Client: My target is Vitellogenin-1 (vit-1) from Caenorhabditis elegans: SVCKVQKNQIRTFDDVLYNTPLTTCYSLIAKDCSEEPTFAVLSKKTEKNSEEMIIKVIRGEQEIVAQLQNEEIRVKVDGKKILSEDYSAHQIERLGESDIVIELPEGEVRFDGYTIKTQLPSYSRKNQLCGLCGNNDDESTNEFYTSDNTETKDIEEFHRSYLLKNEECE

My starting antibody Fv, with each chain numbered sequentially, is: VH: EVQLVQSGAEVKKPGSSVKVSCKASGGTFSSYAISWVRQAPGQGLEWMGVIIPIFGKANYAQKFQGRVTITADESTSTAYMELSSLRSEDTAVYYCARGPSYRTTFDYWGQGTLVTVSS VL: NFMLTQPHSVSESPGKTVTISCTRSSGSIASNFVQWYQQRPGSAPTTVIYEDYQRPSGVPDRFSGSIDSSSNSASLTISGLKTEDEADYYCQSYDSSNHYWVFGGGTKLTVL

Co-folded model of the target and the binder:
Amino acid sequence: SVCKVQKNQIRTFDDVLYNTPLTTCYSLIAKDCSEEPTFAVLSKKTEKNSEEMIIKVIRGEQEIVAQLQNEEIRVKVDGKKILSEDYSAHQIERLGESDIVIELPEGEVRFDGYTIKTQLPSYSRKNQLCGLCGNNDDESTNEFYTSDNTETKDIEEFHRSYLLKNEECE
Amino acid sequence: EVQLVQSGAEVKKPGSSVKVSCKASGGTFSSYAISWVRQAPGQGLEWMGVIIPIFGKANYAQKFQGRVTITADESTSTAYMELSSLRSEDTAVYYCARGPSYRTTFDYWGQGTLVTVSS
Amino acid sequence: NFMLTQPHSVSESPGKTVTISCTRSSGSIASNFVQWYQQRPGSAPTTVIYEDYQRPSGVPDRFSGSIDSSSNSASLTISGLKTEDEADYYCQSYDSSNHYWVFGGGTKLTVL
């Protein structure tokens, strides 16, 4: 199952396509919402009117932040900038000058500054995922579950429930 | 403008439990790590454990494993630390501190909560 | 599993420079970032250096951090010492192997 975030659109794990303009505040893209969480993927825009994103991946006790700077992917692990020759030590693979893969416990995240692809095995964490990418339950209905697991057909309510708003972002 | 405001001082008897709260305002709560650090009178700083609220998993220093429980309530932007089976040596000021992840520095500290354990 | 050792106290006159050391007992000091916290009497700690060398907004540039791999230590240097710098200073680093934060024992800075 693949969730794709690009150009203010999300195609969920369940193949539901909707518009959700990300902001300069982080939004929860996908998270393991089981009783033993293993990962979370968050993203925000670099600037209000940009399609360029910053991605944050929480993997176990490790934080990975990546963004495109000067047409080159810059990666920080736990706040420390790492060079491409050190990526493999952190389960990160460089696919091109601006394209990386970050391993997850049961999948991967691909990122190039403009597109986020979160890929999980077909049966991985069914009904135990949450975030803007949906719950991966093989249902492509128009029903969404907010962060408190409330069913809604209101896409704006759904998006707001995963938005990490603060006074430093809009 | 980020603030961490902790609950007030407490006096406890040995064998009881204490639960200290840490309310965040003026910044992001759910994606930041909240650590708990204590300082006994006249002593240095001692890290107790951490949680990232959106991730939901807490990690504890081995010394406190089994006695400390750290939780978070995203809806109120509040983290909690509960220490059980209190002893007189648990008398300390308890601080919460925020950082971007489990492994990063603390950028803001709460004002501290004095917990006094006496009979 | 490693310890961070600091001198118990240091003193120096206003206007002078003081250096506070932080020595790691095992493994390399360069393996994880070192932070420095200032704690004035009766107050919560505040960060004066993070990620080895960086100053948070509002911290004067007379505070600087350094790493010396040959002595396996970090140092906090305060130049142009002021009486308001009188405080306890703690270094800190992360133990990746045991998944916890290690604090140094603290250094009391006296400004005479």

Consultant: The structures are model-generated and the binding effects are predicted from them, so nothing here is measured.

Client: What's the verdict on VH Ser31 to Tyr with VH Ser101 to Gly?

Consultant: Indifferent: predicted binding stays equally poor. The starting design has no reliable placement on the target, and a ring in CDR-H1 plus flexibility in CDR-H3 doesn't supply one. The start remains the parent, the best design so far, on which each step builds.

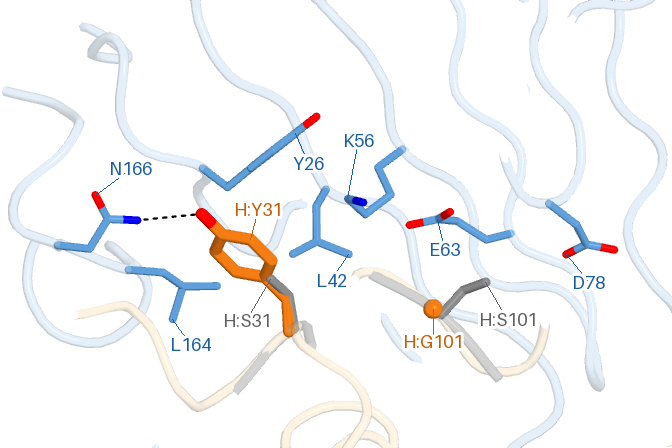
VH Ser31 to Tyr and Ser101 to Gly, with old side chains gray, new ones orange, and target residues including Tyr26, Lys56 and Asp78 blue. Each close-up shows one of several predicted models, with close polar atoms joined by dashes; the text goes by what most predictions agree on, which may be fewer bonds.

Client: Would you expect VH Ala58 to Thr, Asn59 to Arg and Arg103 to Lys to destabilise the complex?

Consultant: No, its stability likely stays just as poor. There is still no trustworthy interface to interpret, and the parent stands.

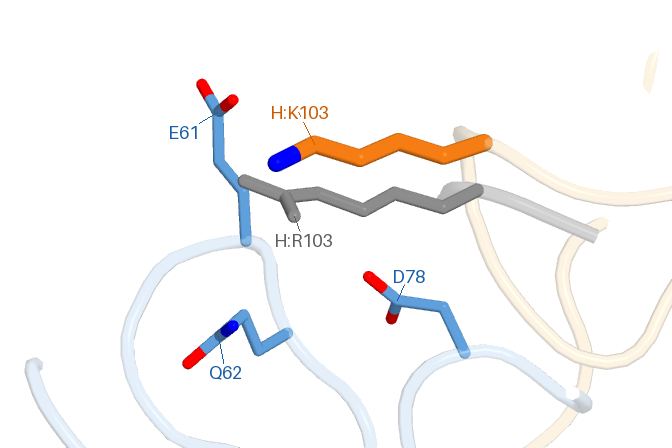
VH Arg103 to Lys, with target Glu61, Gln62 and Asp78.

Client: Do VH Ser31 to Asn and Pro100 to Val reduce the binder's hold?

Consultant: No, the predicted hold is as weak as before. Valine lifts proline's backbone constraint, but no convincing binding mode emerges, so neither mutation is kept.

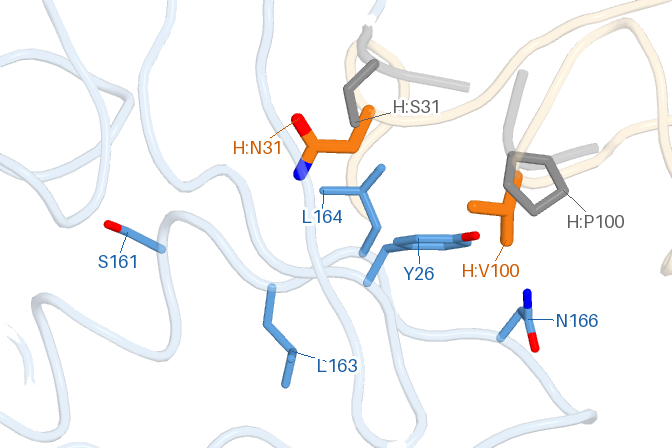
VH Ser31 to Asn and Pro100 to Val, the old binder overlaid on the new pose, with target Tyr26, Leu164 and Asn166.

Client: What's the verdict on VH Pro100 to Arg with VH Thr104 to Ser?

Consultant: Favorable: far stronger predicted binding, making this the parent. The antibody now settles on a site, with VH Arg100 against target Glu63 and Gly79, and VH Ser104 against target Asp78. A long, positive side chain plausibly suits this acidic patch, though this step doesn't separate the two mutations.

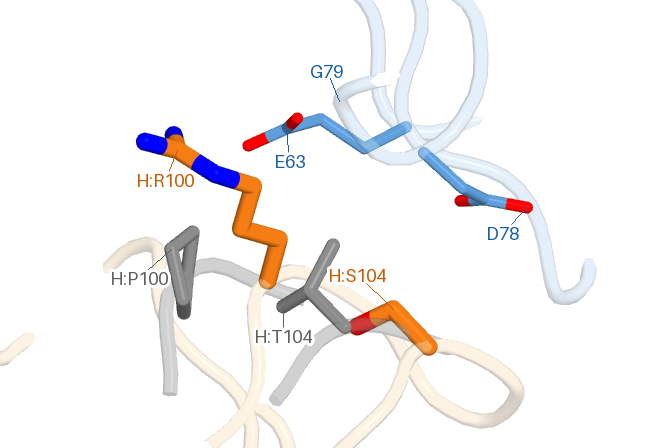
VH Pro100 to Arg and Thr104 to Ser, with target Glu63, Asp78 and Gly79.

Client: Would VH Ile52 to Arg and Ser101 to Asn destabilise the complex?

Consultant: Yes, it is likely destabilised severely, and both are dropped. In the parent, VH Ile52 rests on target Ile58, while VH Ser101 touches target Gln62 and hydrogen-bonds to Asp78 and the Glu61 backbone. The variant has no dependable placement. The larger side chains may crowd this region together.

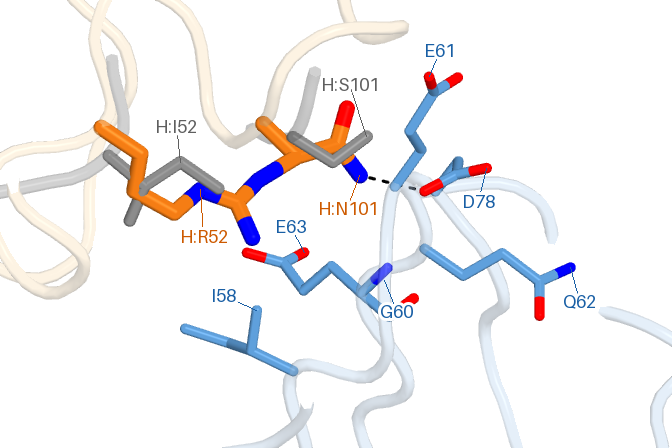
VH Ile52 to Arg and Ser101 to Asn, with target Ile58, Glu61 and Asp78.

Client: Does VH Ala33 to Val loosen the hold?

Consultant: Yes, the predicted hold is greatly reduced, so alanine stays. It makes no consistent target contact, yet with valine the binding mode becomes uncertain. Contacts don't explain this; perhaps the branched side chain disturbs neighbouring loops.

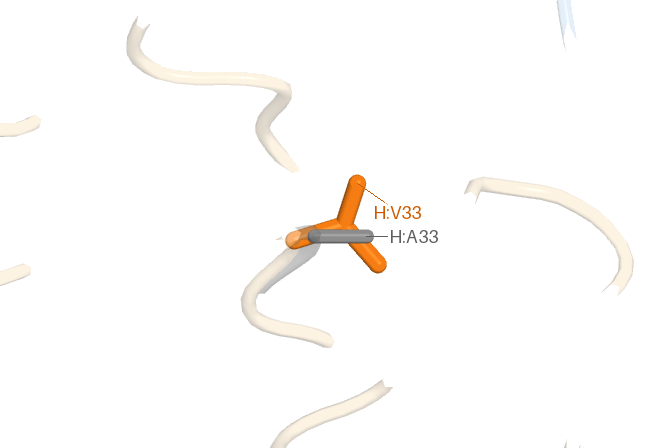
VH Ala33 to Val, with no target residue close enough to draw.

Client: What's the verdict on VL Asn32 to Asp with VL His99 to Arg?

Consultant: Indifferent: no real change in predicted binding, so the parent stays. VL position 32 engages nothing steadily either way. VL Arg99 replaces histidine's hydrogen bond to target Glu61 with a salt bridge. VH Arg103 also pairs with that glutamate, and VH Lys57 bonds to the target's Glu35 backbone. However, VH contacts with target Ile58 and Glu167 disappear, as does VH Tyr102's contact with Glu61, so gains and losses may cancel.

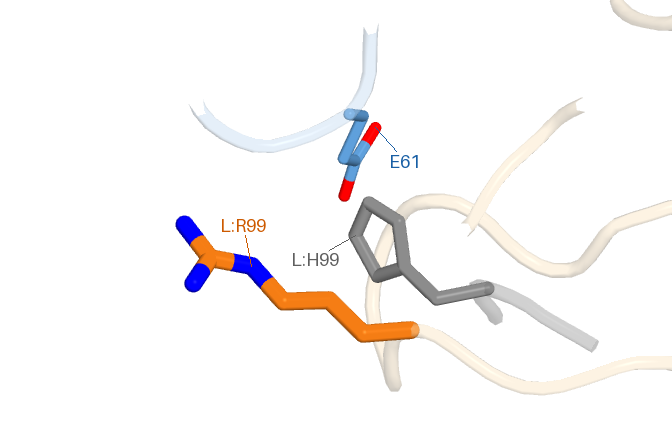
VL His99 to Arg, with target Glu61.

Client: Would you expect VH Ile52 to Arg and Ser101 to Asn, joined by VL Phe33 to Tyr, to destabilise the complex?

Consultant: Yes, a large destabilisation is predicted, and the parent is retained. VL Phe33 only grazes target Lys80, and adding a hydroxyl doesn't rescue the VH pair. Where the parent meets target Ile58, Glu61 and Asp78, this variant offers no credible interface.

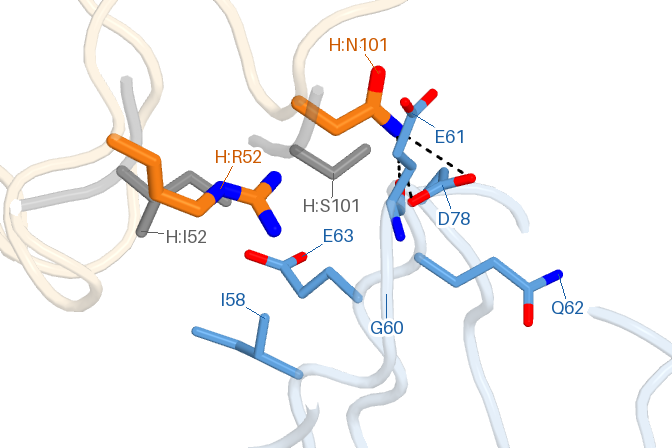
VH Ile52 to Arg and Ser101 to Asn, with target Ile58, Gln62 and Asp78.

Client: Do VH Ser31 to Ile and Ser104 to Thr weaken the hold?

Consultant: No, the predicted hold becomes firmer, and this becomes the parent. VH Ser31 hydrogen-bonds to target Lys56, whereas isoleucine lies against both that lysine and target Tyr26. The ring and the lysine's hydrocarbon stem probably welcome a nonpolar partner. VH position 104 touches target Asp78 either way, and VH Arg103 gains a salt bridge there, although some contacts elsewhere lapse. Since threonine is the starting residue, the earlier gain looks more attributable to VH Arg100.

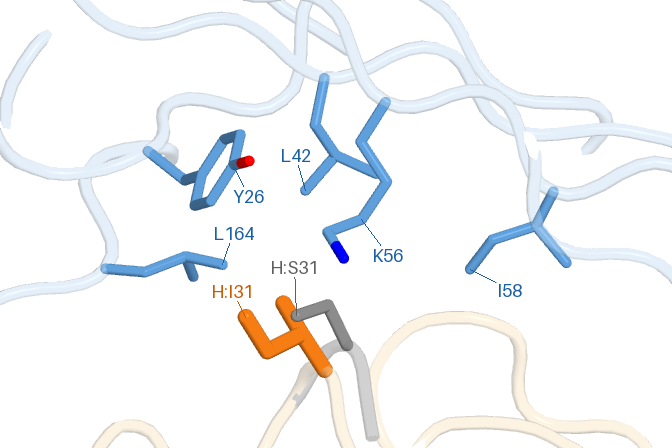
VH Ser31 to Ile, with target Tyr26, Leu42, Lys56 and Ile58.

Client: What's the verdict on VH Ile31 to Asp, VH Arg100 to Pro and VL His99 to Lys?

Consultant: Unfavorable: weaker predicted binding, so none is kept. VH Asp31 forms a salt bridge with target Lys56 and touches Leu164, but leaves Tyr26. VH Arg100, despite sitting near the positive target Lys56, has a salt bridge to target Glu63, which proline merely brushes. VL Lys99 still touches target Glu61 but lacks histidine's hydrogen bond. The new charge pair apparently cannot repay those losses.

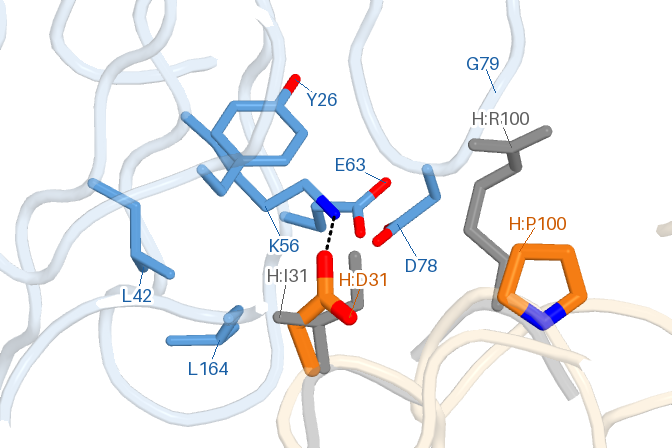
VH Ile31 to Asp and Arg100 to Pro, with target Tyr26, Lys56 and Glu63.

Client: Would VH Ile31 to Thr and Ile52 to Arg make the complex less stable?

Consultant: Yes, it is likely destabilised, and the parent stands. VH Thr31 hydrogen-bonds to target Lys56 and touches Leu42 and Ile58, but gives up Tyr26. VH Arg52 meets target Ile58 more fully than isoleucine does and bonds to the Glu61 backbone, so arginine can fit here. The cost may lie partly elsewhere: VH Phe55 loses its packing against target Ala40, and VH Arg100 its packing against Glu63.

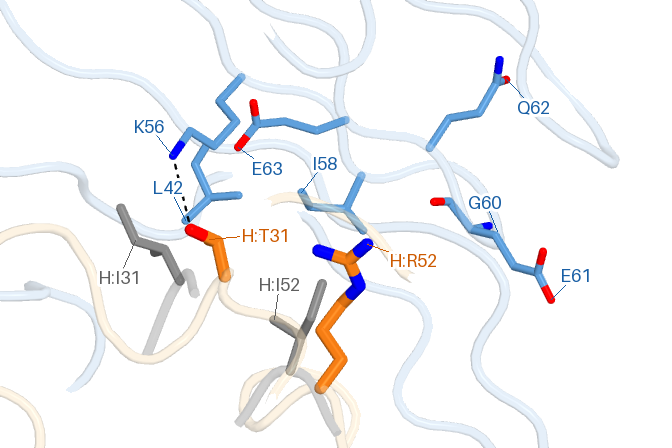
VH Ile31 to Thr and Ile52 to Arg, with target Lys56, Ile58 and Glu61.

Client: Do VH Ser30 to Ile, Ile31 to Asp and Arg100 to Pro reduce the hold?

Consultant: Yes, the predicted hold falls sharply, and all are discarded. In the parent, these positions meet target Leu164, Tyr26 and Glu63 respectively; the variant cannot be placed with confidence. VH Asp31 and Pro100 retain a defined interface alongside VL Lys99, so VH Ile30 may add harm, but it isn't isolated.

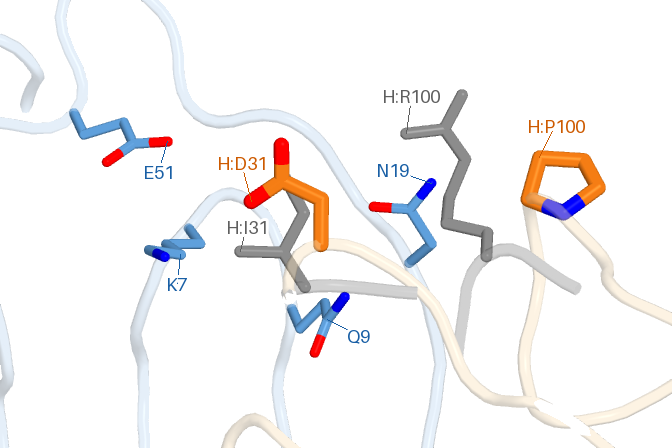
VH Ile31 to Asp and Arg100 to Pro, the old binder overlaid on the new pose, with target Lys7, Gln9, Asn19 and Glu51.

Client: What's the verdict on VH Thr28 to Tyr, VL Asn32 to Asp and VL Tyr53 to Asn?

Consultant: Favorable: stronger predicted binding, and all three enter the parent. VH Thr28 touches target Leu164 and hydrogen-bonds to Asn166. Tyrosine gives up that bond but lies against both residues and reaches target Tyr26, also bonding to its backbone. Elsewhere, VH Ile31 gains target Leu42, VH Phe55 gains target Lys31, and VH Ser101 recovers its bond to the target's Glu61 backbone. Neither VL position has a lasting contact before or after, so tyrosine's reach is a plausible explanation, though indirect VL effects remain possible.

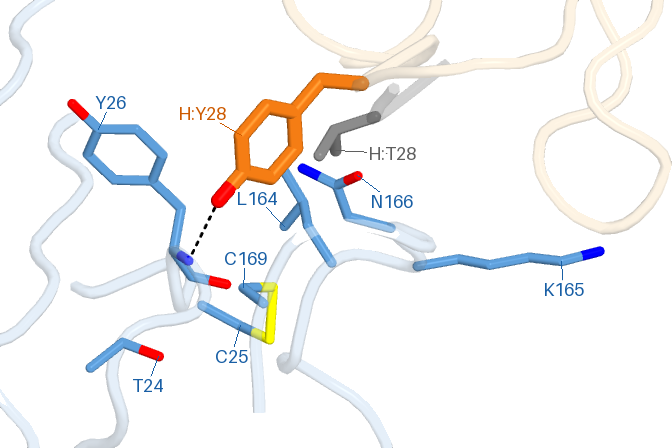
VH Thr28 to Tyr, with target Tyr26, Leu164 and Asn166.

Client: Would you expect VH Ile31 to Leu and Ser101 to Asn to destabilise the complex?

Consultant: Yes, it is likely destabilised, so neither carries forward. VH Leu31 keeps target Leu42 and Lys56 and adds Leu164, but loses Tyr26 and Ile58. VH Asn101 preserves serine's hydrogen bonds to target Asp78 and the Glu61 backbone. That suggests shape matters at VH position 31, although asparagine may share the blame.

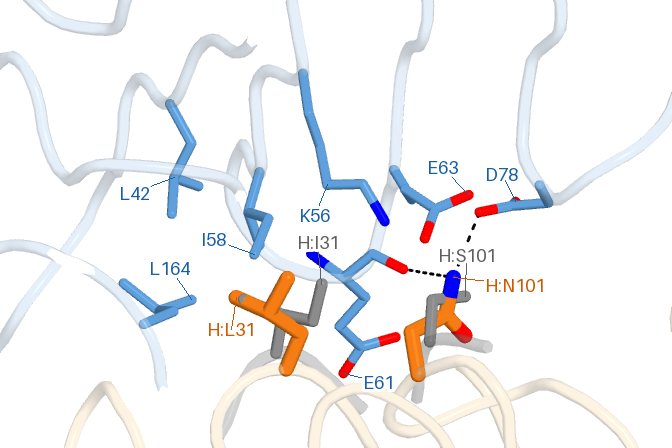
VH Ile31 to Leu and Ser101 to Asn, with target Leu42, Lys56, Ile58, Glu61 and Asp78.

Client: Which design comes out best?

Consultant: The one carrying VH Thr28 to Tyr, Ser31 to Ile and Pro100 to Arg, plus VL Asn32 to Asp and Tyr53 to Asn. It is predicted to bind far better than the start, with moderate confidence in its interface.

Its sequence is: VH: EVQLVQSGAEVKKPGSSVKVSCKASGGYFSIYAISWVRQAPGQGLEWMGVIIPIFGKANYAQKFQGRVTITADESTSTAYMELSSLRSEDTAVYYCARGRSYRTTFDYWGQGTLVTVSS VL: NFMLTQPHSVSESPGKTVTISCTRSSGSIASDFVQWYQQRPGSAPTTVIYEDNQRPSGVPDRFSGSIDSSSNSASLTISGLKTEDEADYYCQSYDSSNHYWVFGGGTKLTVL

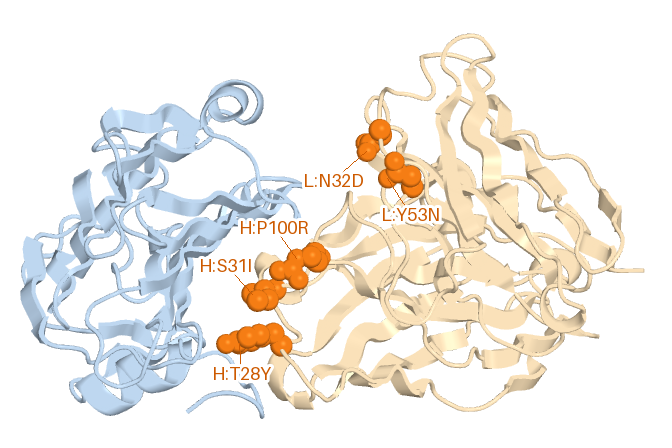
The whole final complex, target pale blue and binder pale orange, with side chains that differ from the start as orange spheres.

Client: What does this target want from a binder?

Consultant: The predictions favor positive charge and hydrogen-bond donors facing its acidic patch. VH Arg100 pairs with target Glu63, while the small VH Ser101 links target Asp78 and the Glu61 backbone. Threonine or serine at VH position 104 can touch that aspartate. VH Tyr102 and Arg103 and VL Tyr94 and His99 surround target Glu61.

They also favor well-shaped nonpolar and aromatic side chains: VH Ile31 against target Tyr26, Leu42, Lys56 and Ile58; VH Tyr28 against target Tyr26, Leu164 and Asn166; and VH Phe55 against target Pro37, Phe39 and Ala40. Nearby, VH Lys57 pairs with target Glu36 and the VH Ile54 backbone bonds to target Lys31, though no step tests these CDR-H2 residues.

They argue against valine at VH position 33 and, less certainly because the mutations come in groups, against VH Pro100, Arg52, Asn101 or replacing VH Ile31. An extra salt bridge brings no predicted gain in the variants that pay for it by leaving target Tyr26, so preserve that packing first.